The target was a DUF1413 domain-containing protein from Bacillota, or possibly one domain of it.

Target sequence: MPIVKLTLNDEYYEKLKKMAQAEQKSIQDYIRHTIFQIDTIFTPEEAVKRIREENFEIEDEFELPDVYGEDWTIERGPAGVFGKKFFNYVNAHPDLGIKFKDMGKYGRRAVYRIVKKDD

Its site had two chemically different halves: an acidic stretch including E53, E54, E57, D60 and E61, and a basic loop carrying K105, R108 and R109 alongside the aromatic Y106.

The starting binder was this antibody Fv: VH: QVQLVQSGAEVKKPGSSVKVSCKASGGDFNRFVYNWVRQAPGQGLEWMGGITANRGRTNYAQKFQGRVTITADKSTSTAYMELSSLRSEDTAVYYCARAPRFKARGSWYFDVWGQGTTVTVSS VL: QSVLTQPPSASGTPGQRVTISCSGSSSNLEDYPVNWYQQLPGTAPKLLIYDDDERPSGVPDRFSGSKSGTSASLAISGLQSEDEADYYCAARDESLKEQVFGGGIKLTVL

Modelled complex:
Amino acid sequence: MPIVKLTLNDEYYEKLKKMAQAEQKSIQDYIRHTIFQIDTIFTPEEAVKRIREENFEIEDEFELPDVYGEDWTIERGPAGVFGKKFFNYVNAHPDLGIKFKDMGKYGRRAVYRIVKKDD
Amino acid sequence: QVQLVQSGAEVKKPGSSVKVSCKASGGDFNRFVYNWVRQAPGQGLEWMGGITANRGRTNYAQKFQGRVTITADKSTSTAYMELSSLRSEDTAVYYCARAPRFKARGSWYFDVWGQGTTVTVSS
Amino acid sequence: QSVLTQPPSASGTPGQRVTISCSGSSSNLEDYPVNWYQQLPGTAPKLLIYDDDERPSGVPDRFSGSKSGTSASLAISGLQSEDEADYYCAARDESLKEQVFGGGIKLTVL
Repeated sequence: MPIVKLTLNDEYYEKLKKMAQAEQKSIQDYIRHTIFQIDTIFTPEEAVKRIREENFEIEDEFELPDVYGEDWTIERGPAGVFGKKFFNYVNAHPDLGIKFKDMGKYGRRAVYRIVKKDD
Repeated sequence: QVQLVQSGAEVKKPGSSVKVSCKASGGDFNRFVYNWVRQAPGQGLEWMGGITANRGRTNYAQKFQGRVTITADKSTSTAYMELSSLRSEDTAVYYCARAPRFKARGSWYFDVWGQGTTVTVSS
Repeated sequence: QSVLTQPPSASGTPGQRVTISCSGSSSNLEDYPVNWYQQLPGTAPKLLIYDDDERPSGVPDRFSGSKSGTSASLAISGLQSEDEADYYCAARDESLKEQVFGGGIKLTVL
């Protein structure tokens, strides 16, 4: 998955930041949406898709940033909102075979594990 | 026992490329990230990049972006690092090191290191 | 320099306790584990401490790690001459999306 890096002067960076914030998007999501009409990748459904691509085994553990890798471009505030959405989603869908384990050592990033699916 | 065995020392001319191999044994190759770390004479450790063995996803340090290519061959349990457009300042010991991919806390700690490969770039 | 800051050297006498420091930032040590590597002269680095304070199998309990905020420490009690080495802290940096090392600290046992 290619990555594009862009250097902006402070004036243009702040303008882009404000435009993205007005739509409640990260800068990267705003660019994708504006240029390519792509919605945010920080949804529970997209996260599950990425988790399936990792070929996890039963009892493997993960945090969301590791599943996204370099695509983890979300800012801290929205990351908290997304993390809560994902937590609620996996709890509502036990058939996914994904369970919350704990909040980790620093209480800031949820740790999930792969469990046997209910089929 | 888990081992990472690297290819032998190389002497290269400026402007050329070098490809170092790192063969893993004693573990499940597909469950690790294989990293490359170099150390110039008398200097500290410098991370160059890594590859997830199971999916082939790479991450490169900005300093080496465009010059480094890291690959993995599942069939031989071997990771490779190729550095192009060599300069004298690329003279260093190059280490491969592995990190667990699917451990709690998401930390990429390097639990096993190769013996190192000395690359000397001189005219 | 290095994203993680270590003093260039430290020293101790056999039997004493030495503490080796590592300073980071909110983009690394605040939210990500610190790992510690020992490099004996002429050898590859070796994992000494991971996840701030965990010891791998085979590492003596006289080595211990800790972290508070953006500062991390490696403590070596009962110092031995064989502990003379370079010591590196390392962590993930979220802003860079890279693994980062401290500059290393040379420990001399007098």

H: and L: mark the binder's heavy and light chains, and target residues have no prefix. Numbering is sequential along each chain. At the start, heavy-chain arginines faced the acidic stretch while light-chain carboxylates faced the basic loop. Every structure and binding effect here came from computation rather than measurement.

## Candidate 1: H:R55N, H:R105V

Introducing H:R55N and H:R105V was predicted to raise binding. In CDR-H2, H:R55 had rested against E53 and hydrogen-bonded to its backbone; the shorter asparagine bonded to E54 instead. In CDR-H3, H:R105 had only grazed E63, G104, K105 and V111, so valine sacrificed little and perhaps relieved repulsion from K105. H:N54 also gained a hydrogen bond to the backbone of target N55. Neither mutation was isolated, and both went into the running best.

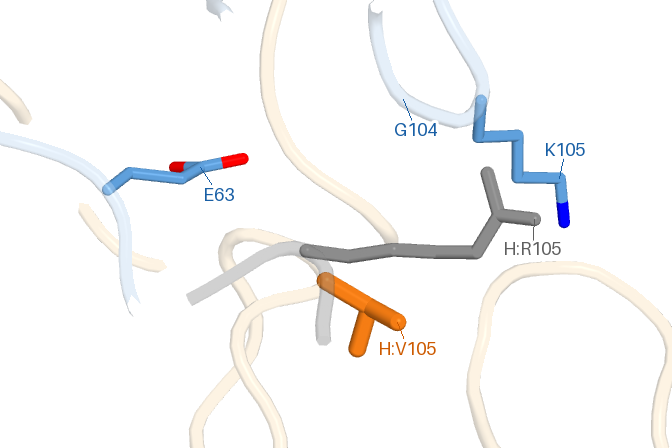
H:R105V near E63, G104 and K105, with the old side chain gray, the new one orange and target residues blue. In every panel, a dashed line is a polar contact in that particular model; the discussion ignores those that don't recur across predictions.

## Candidate 2: H:N55V, H:R101I

Bearing H:N55V and H:R101I, the binder was predicted to bind less strongly. Valine still touched E54 but could not keep the hydrogen bond. In CDR-H3, H:R101 had formed a salt bridge with E54 and leaned on F56, whereas isoleucine scarcely reached E54. Replacing two polar partners of a carboxylate with hydrocarbon probably explained the loss, and the pair was dropped.

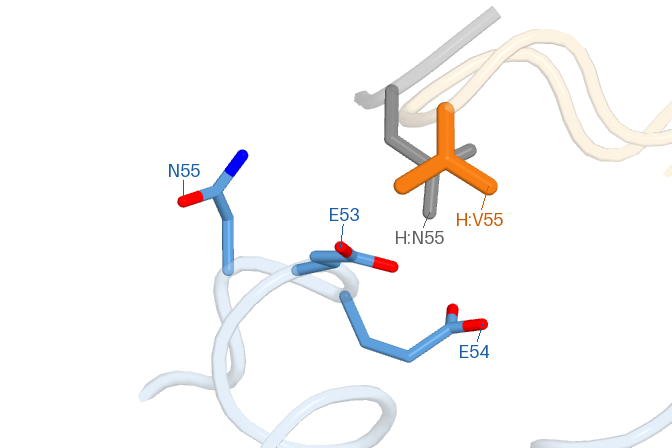
H:N55V beside target residues E53, E54 and N55.

## Candidate 3: H:N55H, H:F102N, L:R92Y

Here's the takeaway for H:N55H, H:F102N and L:R92Y: predicted binding deteriorated. Histidine lay against E54 without the asparagine's hydrogen bond, and tyrosine in CDR-L3 gave up the L:R92 salt bridge to D66. H:N102 kept both the D60 contact and the backbone pairing with E61, making the other two mutations likelier culprits. None was kept.

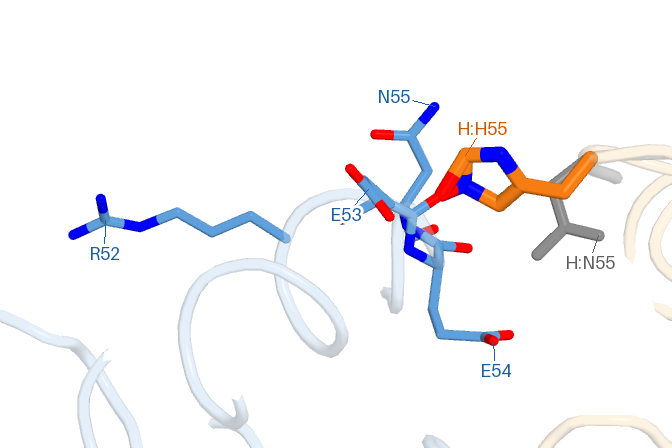
H:N55H with target residues R52, E53, E54 and N55.

## Candidate 4: H:N54L, H:R101L

The binder with H:N54L and H:R101L was expected to bind far less avidly than the running best. It could not be placed reliably on the target, so its new contacts were unknown. Leucine side chains could supply neither the hydrogen bond to the backbone of target N55 nor the salt bridge to E54, a plausible cause. Both were discarded.

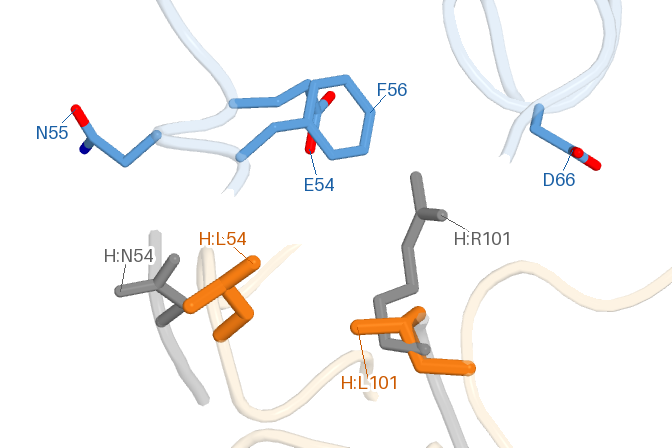
H:R101L and H:N54L with target residues E54, N55, F56 and D66.

## Candidate 5: H:N59H, L:E94V, L:K97L

Introducing H:N59H, L:E94V and L:K97L lowered predicted binding. H:N59 and L:E94 had only brushed E70 and W72, respectively, and their replacements made no stable contact. L:K97 had donated a hydrogen bond to the W72 backbone, while leucine merely skimmed G69, E70 and W72. Losing that donor, and a positive charge near E70, may have mattered. The running best stood.

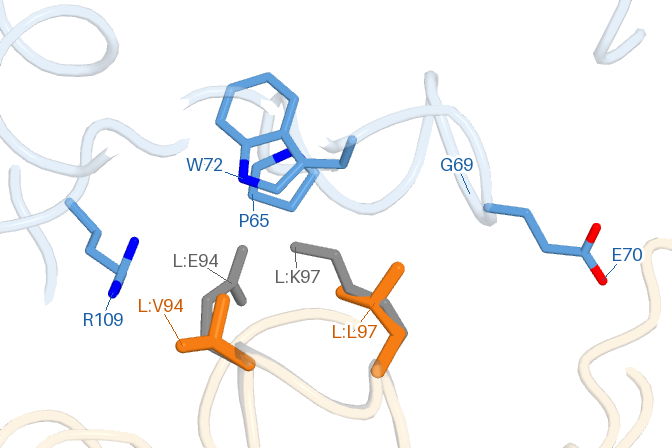
L:K97L and L:E94V near P65, G69, E70, W72 and R109, with the old binder laid onto the new pose.

## Candidate 6: H:A104R, L:Y32T, L:E94D

Bearing H:A104R, L:Y32T and L:E94D, the binder bound less strongly in the model. H:A104 had nestled against F62; arginine instead paired with D102 but came close to the like-charged K101. L:D94 gained a salt bridge to R109, yet that arginine lost its snug contact with L:Y32 and its backbone hydrogen bond with L:D31. The new salt bridges apparently did not cover these costs, and the set was dropped.

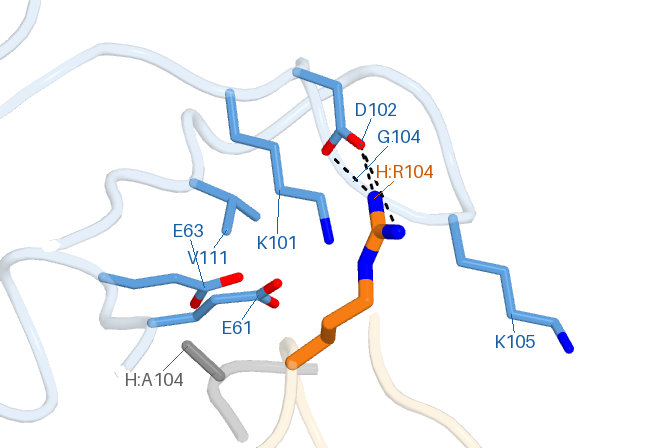
H:A104R among E61, E63, K101, D102, G104, K105 and V111.

## Candidate 7: H:R101N, L:E30R, L:P33L

The takeaway for H:R101N, L:E30R and L:P33L was that computed binding deteriorated sharply, with no trustworthy pose. The mutations removed the arginine that held E54 and F56, replaced a CDR-L1 proline that sat against Y106, and put positive charge near the basic loop. Any of these could have contributed, and none went forward.

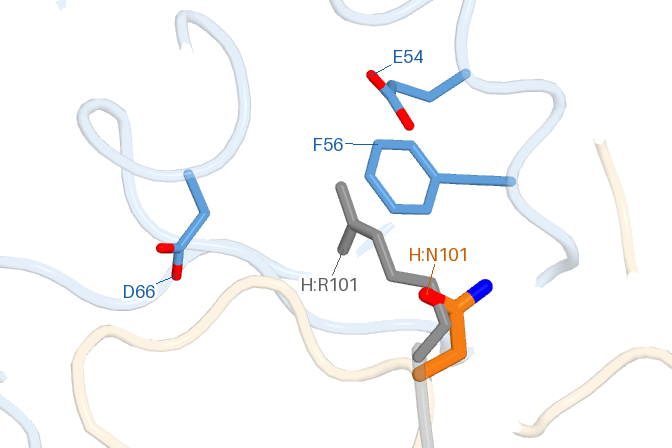
H:R101N with E54, F56 and D66.

## Candidate 8: L:Y32V, L:D52Q

With L:Y32V and L:D52Q, the binder was expected to bind far less avidly than the running best, and its placement was uncertain. L:Y32 had lain against R109, while L:D52 in CDR-L2 had made a salt bridge to K105 and a hydrogen bond to Y106. Glutamine can hydrogen-bond but lacks the charge, so the lysine pairing was one suspect. Both were set aside.

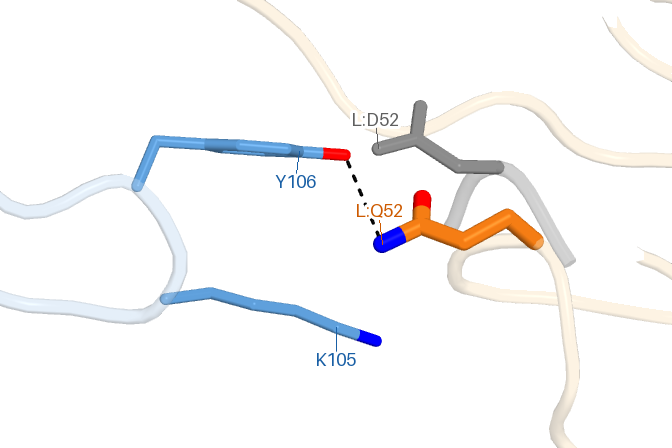
L:D52Q beside K105 and Y106.

## Candidate 9: H:R101L, L:D31R

Introducing H:R101L and L:D31R was predicted to lower binding greatly, leaving no dependable complex to inspect. L:D31 had formed salt bridges with R76 and R108, so reversing its charge probably set arginine against arginines. Meanwhile, leucine took away the charge that H:R101 had offered E54. The running best was unchanged.

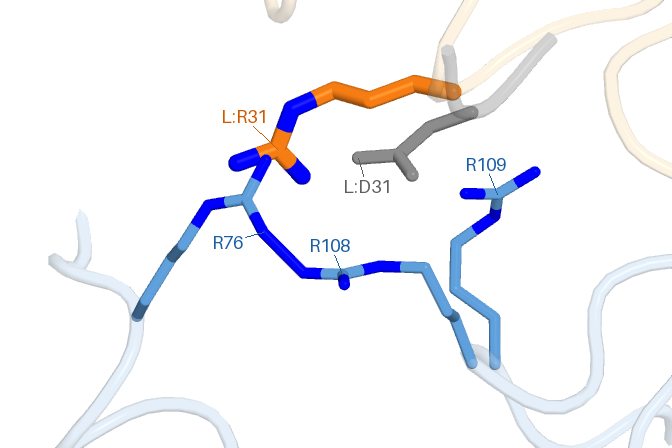
L:D31R near R76, R108 and R109, with the variant laid onto the earlier design's pose.

## Candidate 10: H:R31T, L:R92T

Bearing H:R31T and L:R92T, the binder was predicted to bind much less strongly, and no convincing pose emerged. H:R31 in CDR-H1 had paired with E57 and D60, and L:R92 with D66. Threonine has neither arginine's charge nor its reach, which likely left those carboxylates without their partners. Neither mutation was retained.

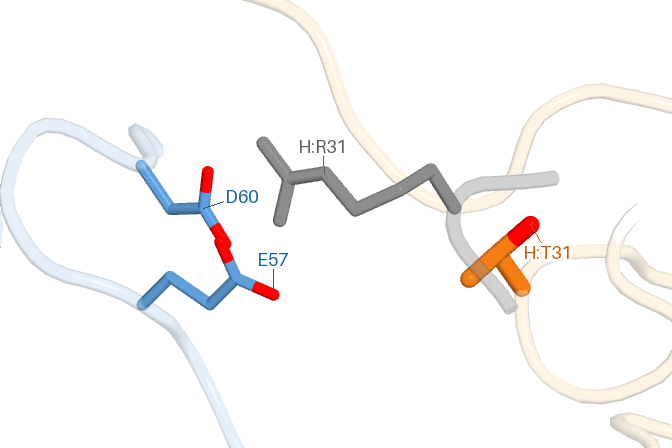
H:R31T with E57 and D60.

## Candidate 11: H:F102N, L:D31W, L:Y32T

Here's the takeaway for H:F102N, L:D31W and L:Y32T: predicted binding improved. Tryptophan surrendered the aspartate's salt bridges to R76 and R108 but settled against Y106 and R108, where a broad ring suits both aromatic and cationic neighbours. L:T32 let go of R109, while L:E94 gained salt bridges to R108 and R109. L:D53 lost its pairing with K105.

H:N102 preserved the backbone bond to E61, and H:R101 gained a hydrogen bond to the backbone of target N55. H:F102N and L:Y32T had each appeared in a losing set, so context seemed to matter, though no single mutation could claim the gain. All three entered the running best.

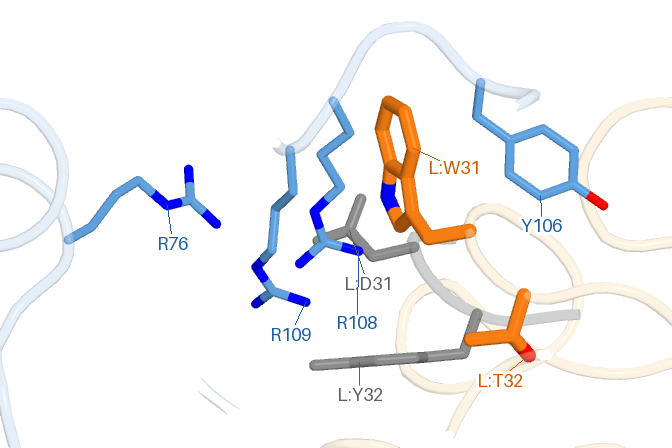
L:D31W and L:Y32T with R76, Y106, R108 and R109.

## Candidate 12: H:N54Q, H:N102R

The binder with H:N54Q and H:N102R was expected to bind less avidly than the running best. Glutamine touched target N55 without the former hydrogen bond. H:R102 found a salt bridge to D66 but abandoned D60 and the backbone pairing with E61, and H:A104 came away from F62 and E63. That suggested CDR-H3 had loosened from the target strand. This pair was not kept.

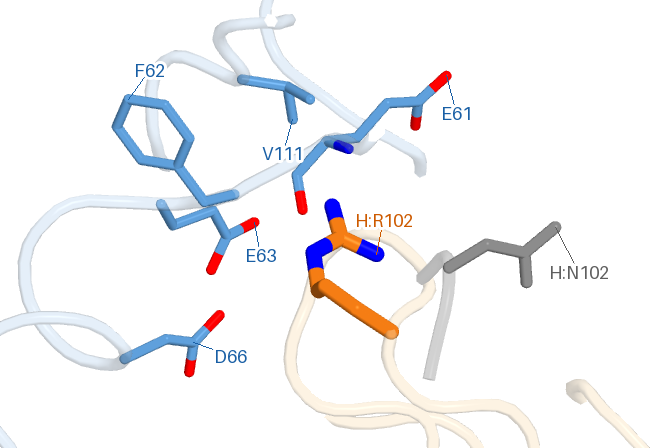
H:N102R near E61, F62, E63, D66 and V111, with the old binder laid onto the new pose.

## Candidate 13: H:N54Q, L:K97R

Introducing H:N54Q and L:K97R raised predicted binding. L:K97 by then only grazed G69, E70 and W72, whereas arginine reached far enough to rest against E70 while staying positive. H:Q54 again exchanged a hydrogen bond for close contact with target N55, and H:K103 settled against E61. Since H:N54Q was shared with candidate 12, the partner mutations probably explained the opposite outcomes. This candidate became the running best.

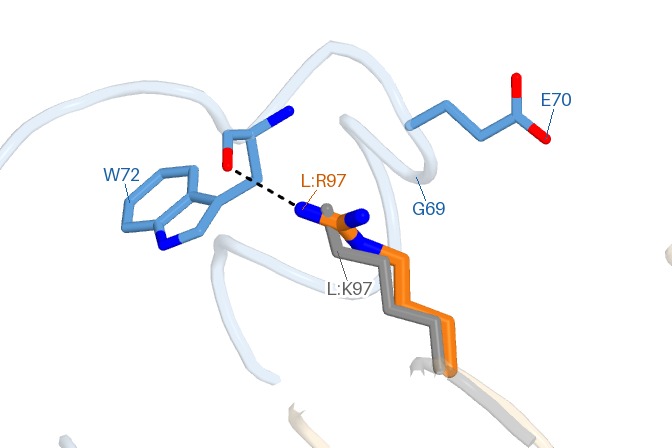
L:K97R beside G69, E70 and W72.

## Candidate 14: H:R31Q, H:N55G, H:A104I

Bearing H:R31Q, H:N55G and H:A104I, the binder was predicted to bind far less strongly. Glutamine lost the contacts with E57 and D60, glycine lost the hydrogen bonds to E54, and isoleucine met F56 instead of F62 and E63. The pose shifted, and H:R101 traded E54 for D60. Lost polar anchors and added bulk may both have contributed, and the set was discarded.

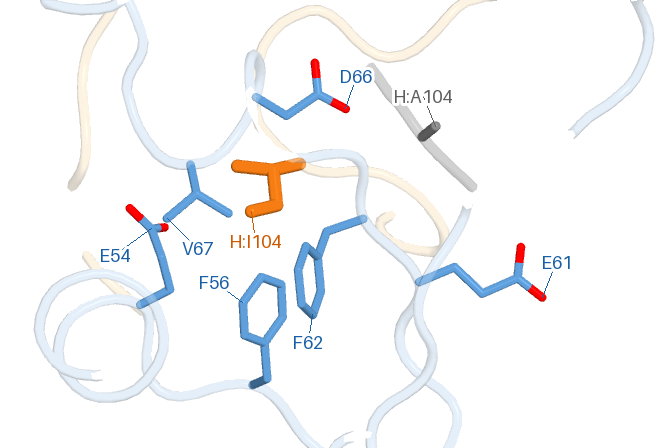
H:A104I among E54, F56, E61, F62, D66 and V67, with the old binder laid onto the new pose.

## What the predictions favored

Candidate 13 was the overall best, with a confidently modelled interface and far better predicted binding than the start. It carried H:N54Q, H:R55N, H:F102N, H:R105V, L:D31W, L:Y32T and L:K97R.

Final sequence: VH: QVQLVQSGAEVKKPGSSVKVSCKASGGDFNRFVYNWVRQAPGQGLEWMGGITAQNGRTNYAQKFQGRVTITADKSTSTAYMELSSLRSEDTAVYYCARAPRNKAVGSWYFDVWGQGTTVTVSS VL: QSVLTQPPSASGTPGQRVTISCSGSSSNLEWTPVNWYQQLPGTAPKLLIYDDDERPSGVPDRFSGSKSGTSASLAISGLQSEDEADYYCAARDESLREQVFGGGIKLTVL

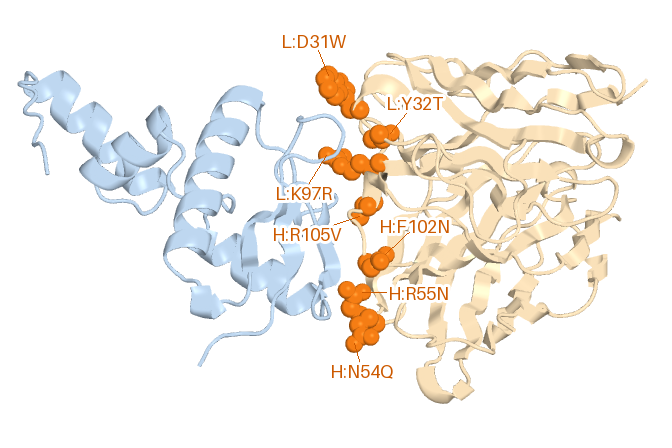
The whole final complex, with the target pale blue, the binder pale orange and side chains that differ from the start as orange spheres.

Mutations always came in groups, so preferences at individual positions remained inferences. Against the acidic half, the predictions favored positive charges and hydrogen-bond donors: H:N55, H:R57 and H:R101 around E54, H:R31 at E57 and D60, and L:R97 at E70. Along the strand, they favored a small H:A104 and a residue at H:102 that preserved backbone pairing with E61, as phenylalanine and asparagine did.

Against the basic loop, they favored carboxylates combined with close ring contacts: L:D51 and L:D52 for K105, L:E94 for R108 and R109, and L:W31 and L:P33 against Y106, which the framework's L:K67 also held. They disfavored sets that removed H:R31 or H:R101, stripped hydrogen bonding from H:N55, enlarged H:A104, or put arginine at L:30, L:31 or H:102.